Designing a minibinder against a DUF3144 protein

The target was a DUF3144 domain-containing protein from Xanthomonadaceae.

Target sequence: MSQQDTPAPGTVGTPLDPAFFDCVNQYLELTNKHAQQHGLKRTSIAALYAAARFNAHVYLSVEGDAAAARSEFLDYMTTLYRRMLNEHLDGLGQERNIAVGESELAAEYAALQAAQAAAANADKPE

Starting binder: SSERFSEQELLEFASELAQKLSEEEYLEVIRRVREEGEDSEEGRRLRRALLQVYFFNKLFRRWFQ

Predicted complex (target, then binder):
Amino acid sequence: MSQQDTPAPGTVGTPLDPAFFDCVNQYLELTNKHAQQHGLKRTSIAALYAAARFNAHVYLSVEGDAAAARSEFLDYMTTLYRRMLNEHLDGLGQERNIAVGESELAAEYAALQAAQAAAANADKPE
Amino acid sequence: SSERFSEQELLEFASELAQKLSEEEYLEVIRRVREEGEDSEEGRRLRRALLQVYFFNKLFRRWFQ
Repeated sequence: MSQQDTPAPGTVGTPLDPAFFDCVNQYLELTNKHAQQHGLKRTSIAALYAAARFNAHVYLSVEGDAAAARSEFLDYMTTLYRRMLNEHLDGLGQERNIAVGESELAAEYAALQAAQAAAANADKPE
Repeated sequence: SSERFSEQELLEFASELAQKLSEEEYLEVIRRVREEGEDSEEGRRLRRALLQVYFFNKLFRRWFQ
């Protein structure tokens, strides 16, 4: 029984399910193959080019007023991509024991943790 | 091996929790992992995966909902 399309009510939910990762891993297998054949830098740009073209296609397929929503779409997609770059730099740096500098996401994570700590202290004095 | 999970395995675990837990419950897991595992590499990796799923889902949902 799959809950990929419909998260239970009241939960956080997520698009990051096993099917999503199957797709991601197939893309990564392809980029790894191309990098061995053509080099890392050329492959990184080709992957980015393909993603941009596909996402533009999706936008034009689903958006009813493409001219009006253009700036919002571009801002959303660049914000999403920048976040993913930060997350992967942080994760790969930690995994490989490479200093990658401070994440742009650190302040956001710290703010969440501070709010969480305040809520926990209000509910459970231990 | 069984002592060290891949990044994907950690994200899949976090995603499973996100599908089953309320926001408050999910954030409580993040808090406990920080308190109990912050000094270990595995604890820090798990907490990062939990945070990634939490924030990615909020951003992703904004566009698709």

Every structure and binding outcome here was predicted by computer, and none was measured.

The first mutant carried F55H in the binder's third helix. The starting design had no reliable placement on the target, so F55 had no assignable partners. The mutant scored level with the start. It too failed to settle into a pose, and the start remained the running best.

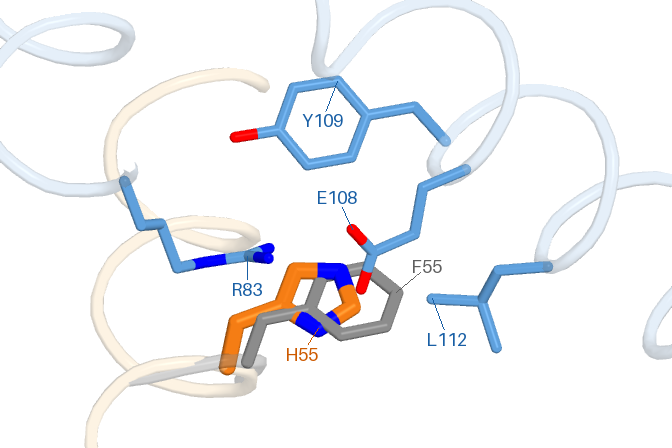
F55H near target R83, E108, Y109 and L112, with the old side chain gray, the new one orange and target residues blue. Each close-up shows one of several predicted models, with close polar atoms joined by dashes; the text follows the consensus of the predictions, so the two can differ.

R47Y replaced another third-helix residue with no defined contacts. It was predicted to boost binding and became the running best. The tyrosine hydrogen-bonded to target Q113, which may have helped fix the binder in place.

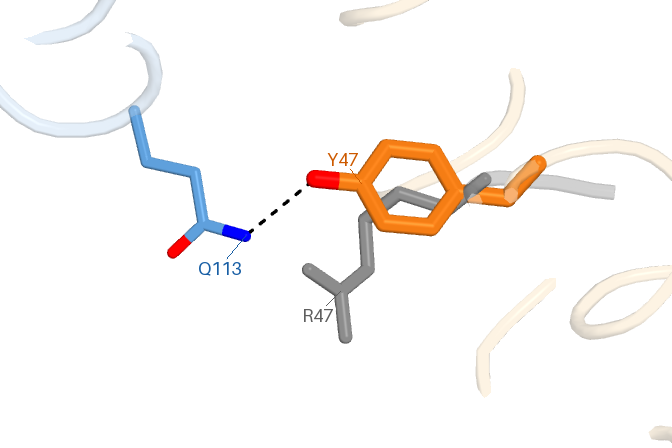
R47Y beside target Q113.

Q19Y/Q52N changed a first-helix glutamine resting against target D17 and a third-helix glutamine against target E87. The pair scored far above the running best and was carried forward. Binder Y19 covered target D17 and P18, N52 added a hydrogen bond to target E87, and binder R4 and E7 gained hydrogen bonds to the target's E95 backbone and H88, respectively. A ring against proline and a shorter, better-placed amide are both plausible gains, but neither was tested alone.

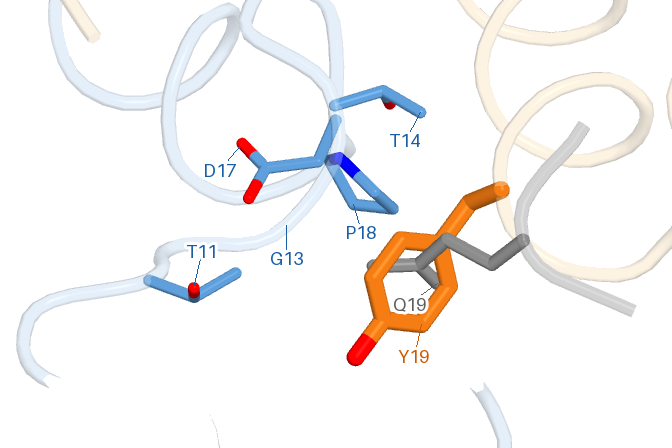
Q19Y with target T14, D17 and P18.

Q8S/E41D/F60S altered three binder sites. Q8 had touched target F21 and hydrogen-bonded to N25, E41 had grazed target Q94 and N97, and F60, in the tail after the third helix, had leaned on target P15. The mutant badly underperformed in silico. Binder S8 and D41 held no lasting contacts, though S60 still met target P15. Shortening these side chains probably cost reach and buried surface, with each edit's share unknown.

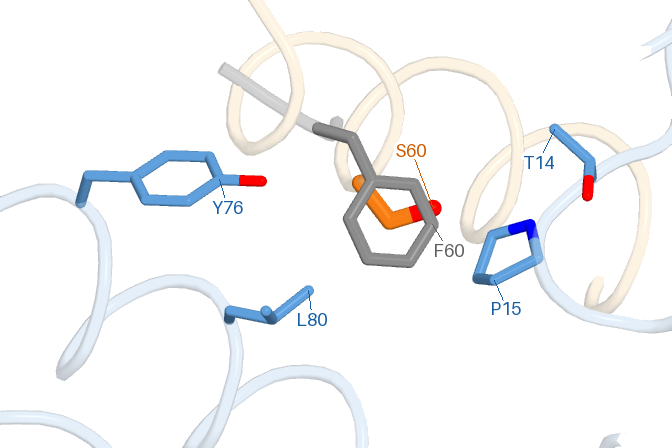
F60S among target T14, P15, Y76 and L80.

N52R replaced the binder asparagine hydrogen-bonded to target E87. It was predicted to diminish binding sharply. The arginine bonded to target H88 instead, while binder E7 lost its own bond to H88 and R4 lost the target's E95 backbone. Despite a charge that suits glutamate, the long side chain seems to have disrupted this polar network.

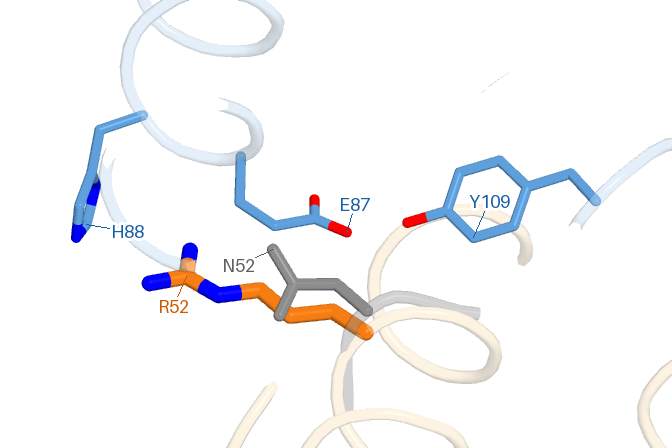
N52R with target E87, H88 and Y109.

In S6A/S15Y/R34A, binder S6 had skimmed target E95, S15 had sat against target L16 and F21 while hydrogen-bonding to the L16 backbone, and binder R34 had touched target Q113. This mutant scored far below the running best. The tyrosine kept the serine's neighbours without the hydrogen bond, and binder A34 fell out of contact. Either crowding at position 15 or the missing arginine could be responsible.

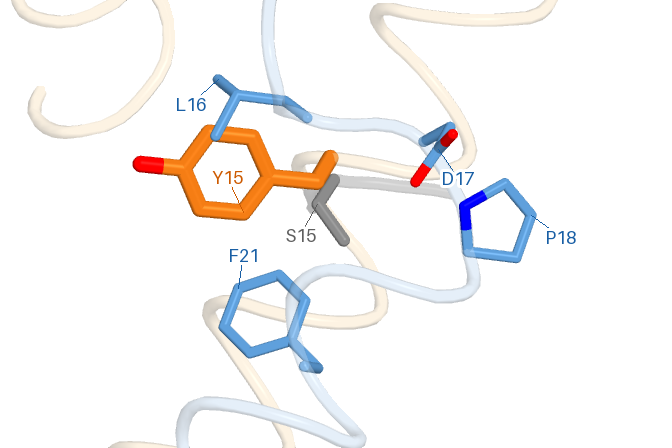
S15Y beside target L16, D17, P18 and F21.

R44E reversed the charge of a third-helix residue that only brushed target Q94. Predicted binding was essentially unchanged, and the edit was not kept. The glutamate made the same glancing contact, suggesting that charge matters little at this edge.

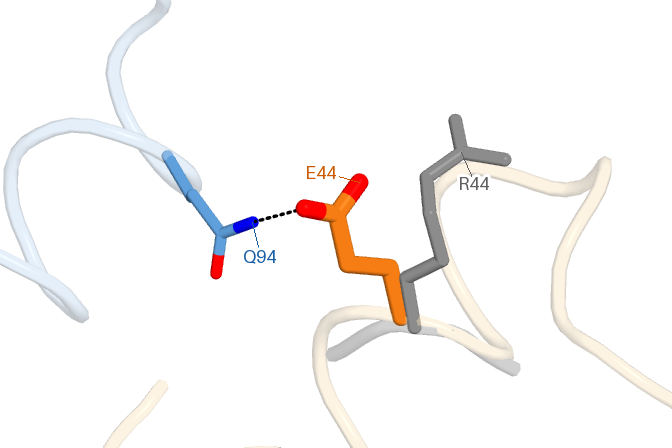
R44E next to target Q94.

E12Q/F56M/L59E edited the first and third helices. Binder E12 had touched target F21 and hydrogen-bonded to N25, F56 had lain against target L16, L80 and M84, and L59 against target L80 and R83. The trio outperformed the running best in silico and took its place. Binder Q12 kept the same contacts, M56 additionally reached target R83 and E87, and E59 added a salt bridge to target R83. A flexible hydrophobic chain and a complementary charge may both suit this patch, although the credit cannot be divided.

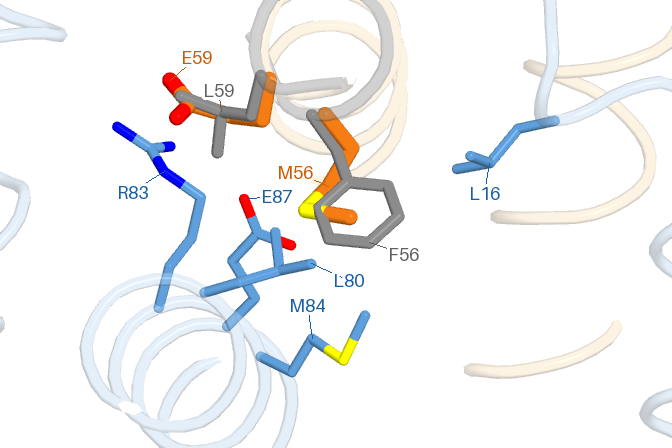
F56M/L59E with target L16, L80, R83, M84 and E87.

K20Y/R31Q changed a first-helix lysine with no stable partner and a second-helix arginine lying against target Q116. The mutant scored about even with the running best and was set aside. The tyrosine found no partner either, and the glutamine preserved the contact, which probably explains the tie.

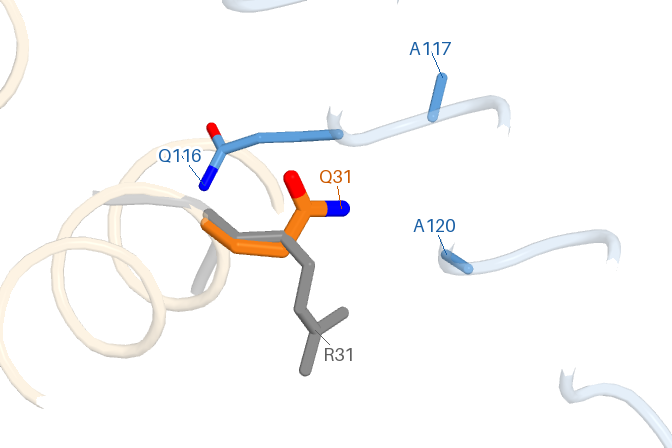
R31Q near target Q116, A117 and A120.

W63Q replaced the tail tryptophan, which had nestled among target Y59, V62, E72, F73 and Y76 and hydrogen-bonded to E63. The edit was predicted to diminish binding greatly. Glutamine reached only target Y76, and binder E59 lost contacts too. The broad ring probably anchors the tail in this largely aromatic pocket.

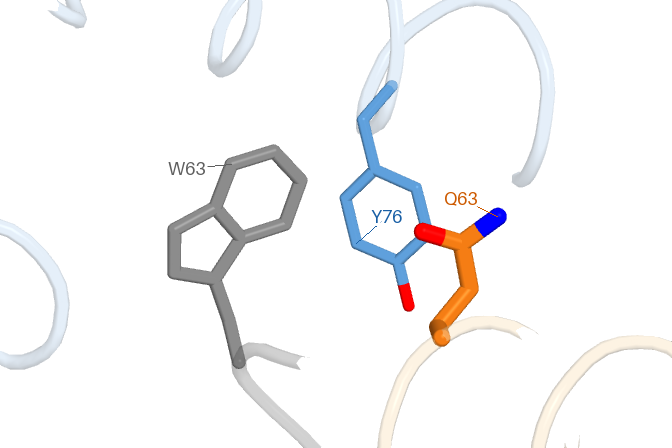
W63Q beside target Y76, with the old binder overlaid on the new pose.

S15Y/N52M/F64L came next. Binder S15 had touched target F21, N52 had hydrogen-bonded to target E87, and F64 had rested among target V58, F73, Y76 and M77. In silico, the mutant underperformed by a wide margin. Binder Y15 spread over target L16, F20 and F21, but M52 gave up the hydrogen bond and L64 had no persistent contact. Those losses may have outweighed the extra surface, or the tyrosine may itself have fitted poorly.

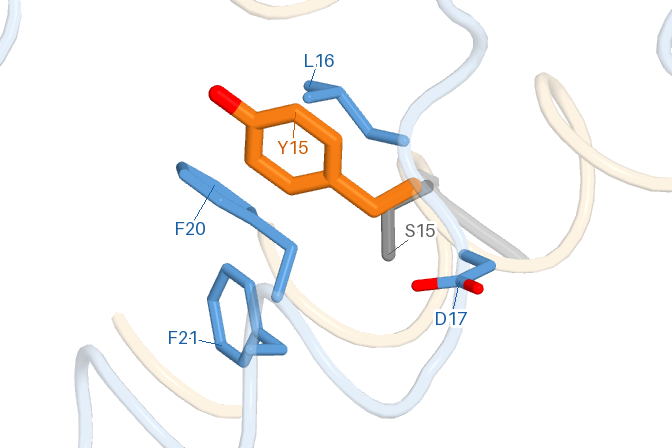
S15Y with target L16, D17, F20 and F21.

K20R/R61L paired an edit at the unengaged lysine with one at a tail arginine that lay against target Y76 and hydrogen-bonded to it through the binder backbone. It scored far below the running best. Binder R20 stayed unengaged, while L61 moved to target G13 and P15. A displaced tail is the likelier cause, though R61L was not isolated.

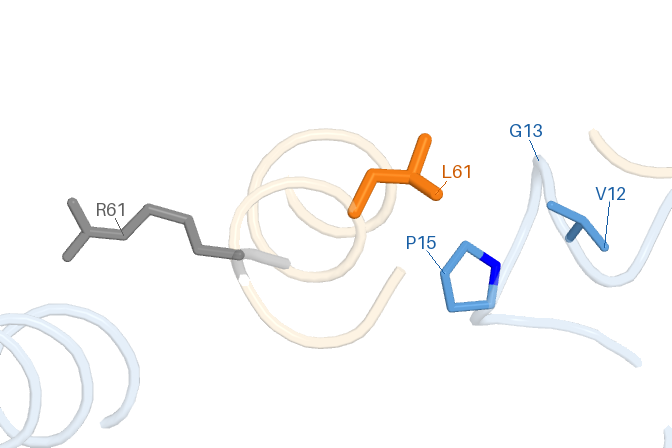
R61L near target V12, G13 and P15, with the old binder superimposed on the new pose.

In S6T/Q8L/F60M, binder S6 had grazed target E95, Q8 had touched target F21 and hydrogen-bonded to N25, and F60 had covered target P15 and L16. The combination underperformed in silico. Binder T6 behaved like the serine, L8 traded the hydrogen bond for contact with target V24, and M60 added target F20, while binder R61 let go of target Y76. The extra hydrophobic contact apparently did not repay the lost hydrogen bonds.

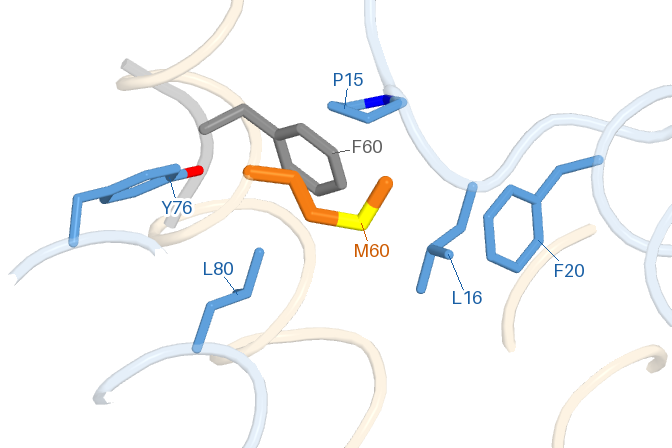
F60M among target P15, L16, F20, Y76 and L80.

F60Y added only a hydroxyl to the binder ring on target P15 and L16. It scored far below the running best. The tyrosine retained target P15 but lost L16, perhaps because a polar tip is hard to accommodate on this nonpolar patch.

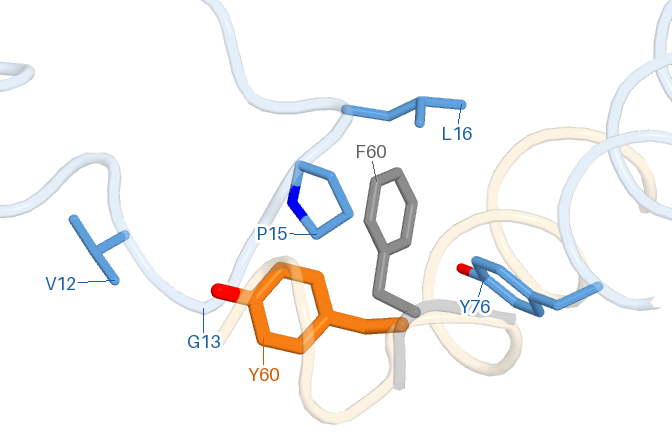
F60Y with target P15, L16 and Y76.

W63V returned to the binder tryptophan in the pocket around target Y59, F73 and Y76. It was predicted to diminish binding severely. Like glutamine, valine touched only target Y76, and binder E59 lost its salt bridge to target R83. Hydrophobicity alone therefore seems insufficient without the tryptophan's size or hydrogen bond.

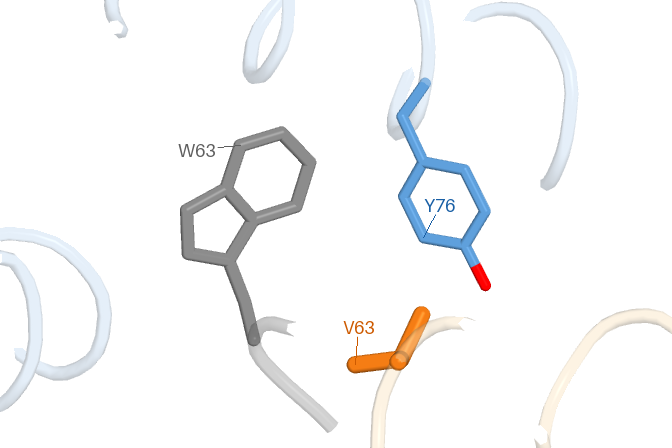
W63V beside target Y76, with the old binder laid over the new pose.

L11K put a charge on a first-helix position touching target F21. Predicted binding hardly moved, so leucine stayed. The lysine kept target F21, reached H88 and formed a salt bridge with E87. The cost of stripping water from these charges may have cancelled the gain.

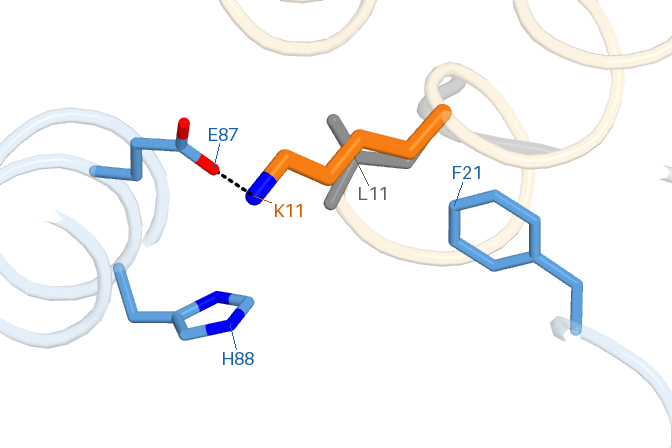
L11K with target F21, E87 and H88.

S15G removed the side chain of the first-helix serine against target F21. The mutant scored above the running best and replaced it. Glycine only skimmed target L16 and F21, while binder Q8 gained contact with target L28. Less bulk may let the helix sit closer, although the contacts alone do not explain the gain.

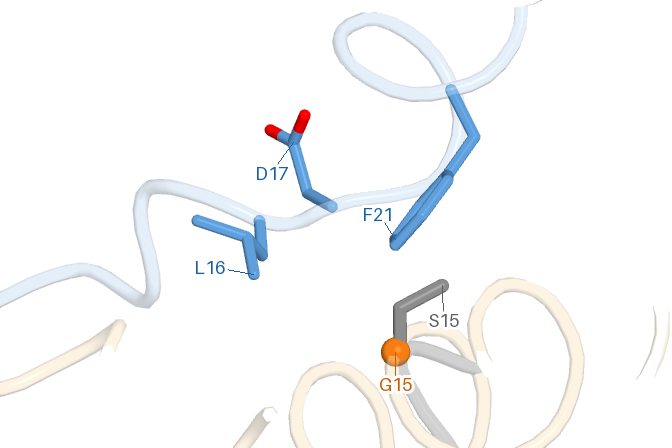
S15G near target L16, D17 and F21.

The best design overall carried E12Q/S15G/Q19Y/R47Y/Q52N/F56M/L59E and scored far above the start, with a confidently predicted interface.

Final binder: SSERFSEQELLQFAGELAYKLSEEEYLEVIRRVREEGEDSEEGRRLYRALLNVYFMNKEFRRWFQ

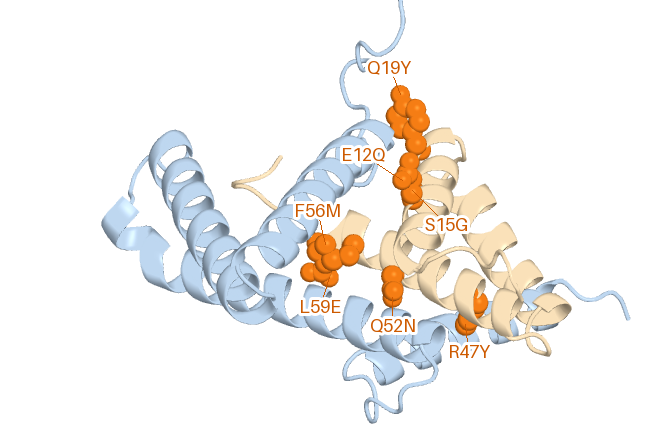
The final complex, with the target pale blue, the binder pale orange and side chains that differ from the start as orange spheres.

The predictions favor a binder with an aromatic tail. The clearest evidence is for tryptophan at 63, in the pocket around target Y59, F73 and Y76, and phenylalanine at 60, over target P15 and L16. Binder R61 and F64 also appear worth keeping, though they were only changed in combinations. In the third helix, the favored design has a short amide at 52 between target E87 and Y109, methionine at 56 against target L80 and M84, and an acid at 59 facing target R83. Tyrosine at 47 helped early, although its hydrogen bond was absent from the final interface.

In the first helix, the predictions lean toward hydrogen-bonding side chains at 8 and 12 for target N25, glycine at 15, and tyrosine at 19 over target P18. They argue against shrinking binder W63, adding a hydroxyl to F60, placing arginine at 52 and, less certainly, putting bulk at 15. The edits tried at binder positions 11, 31 and 44 made little difference, even when one added a salt bridge.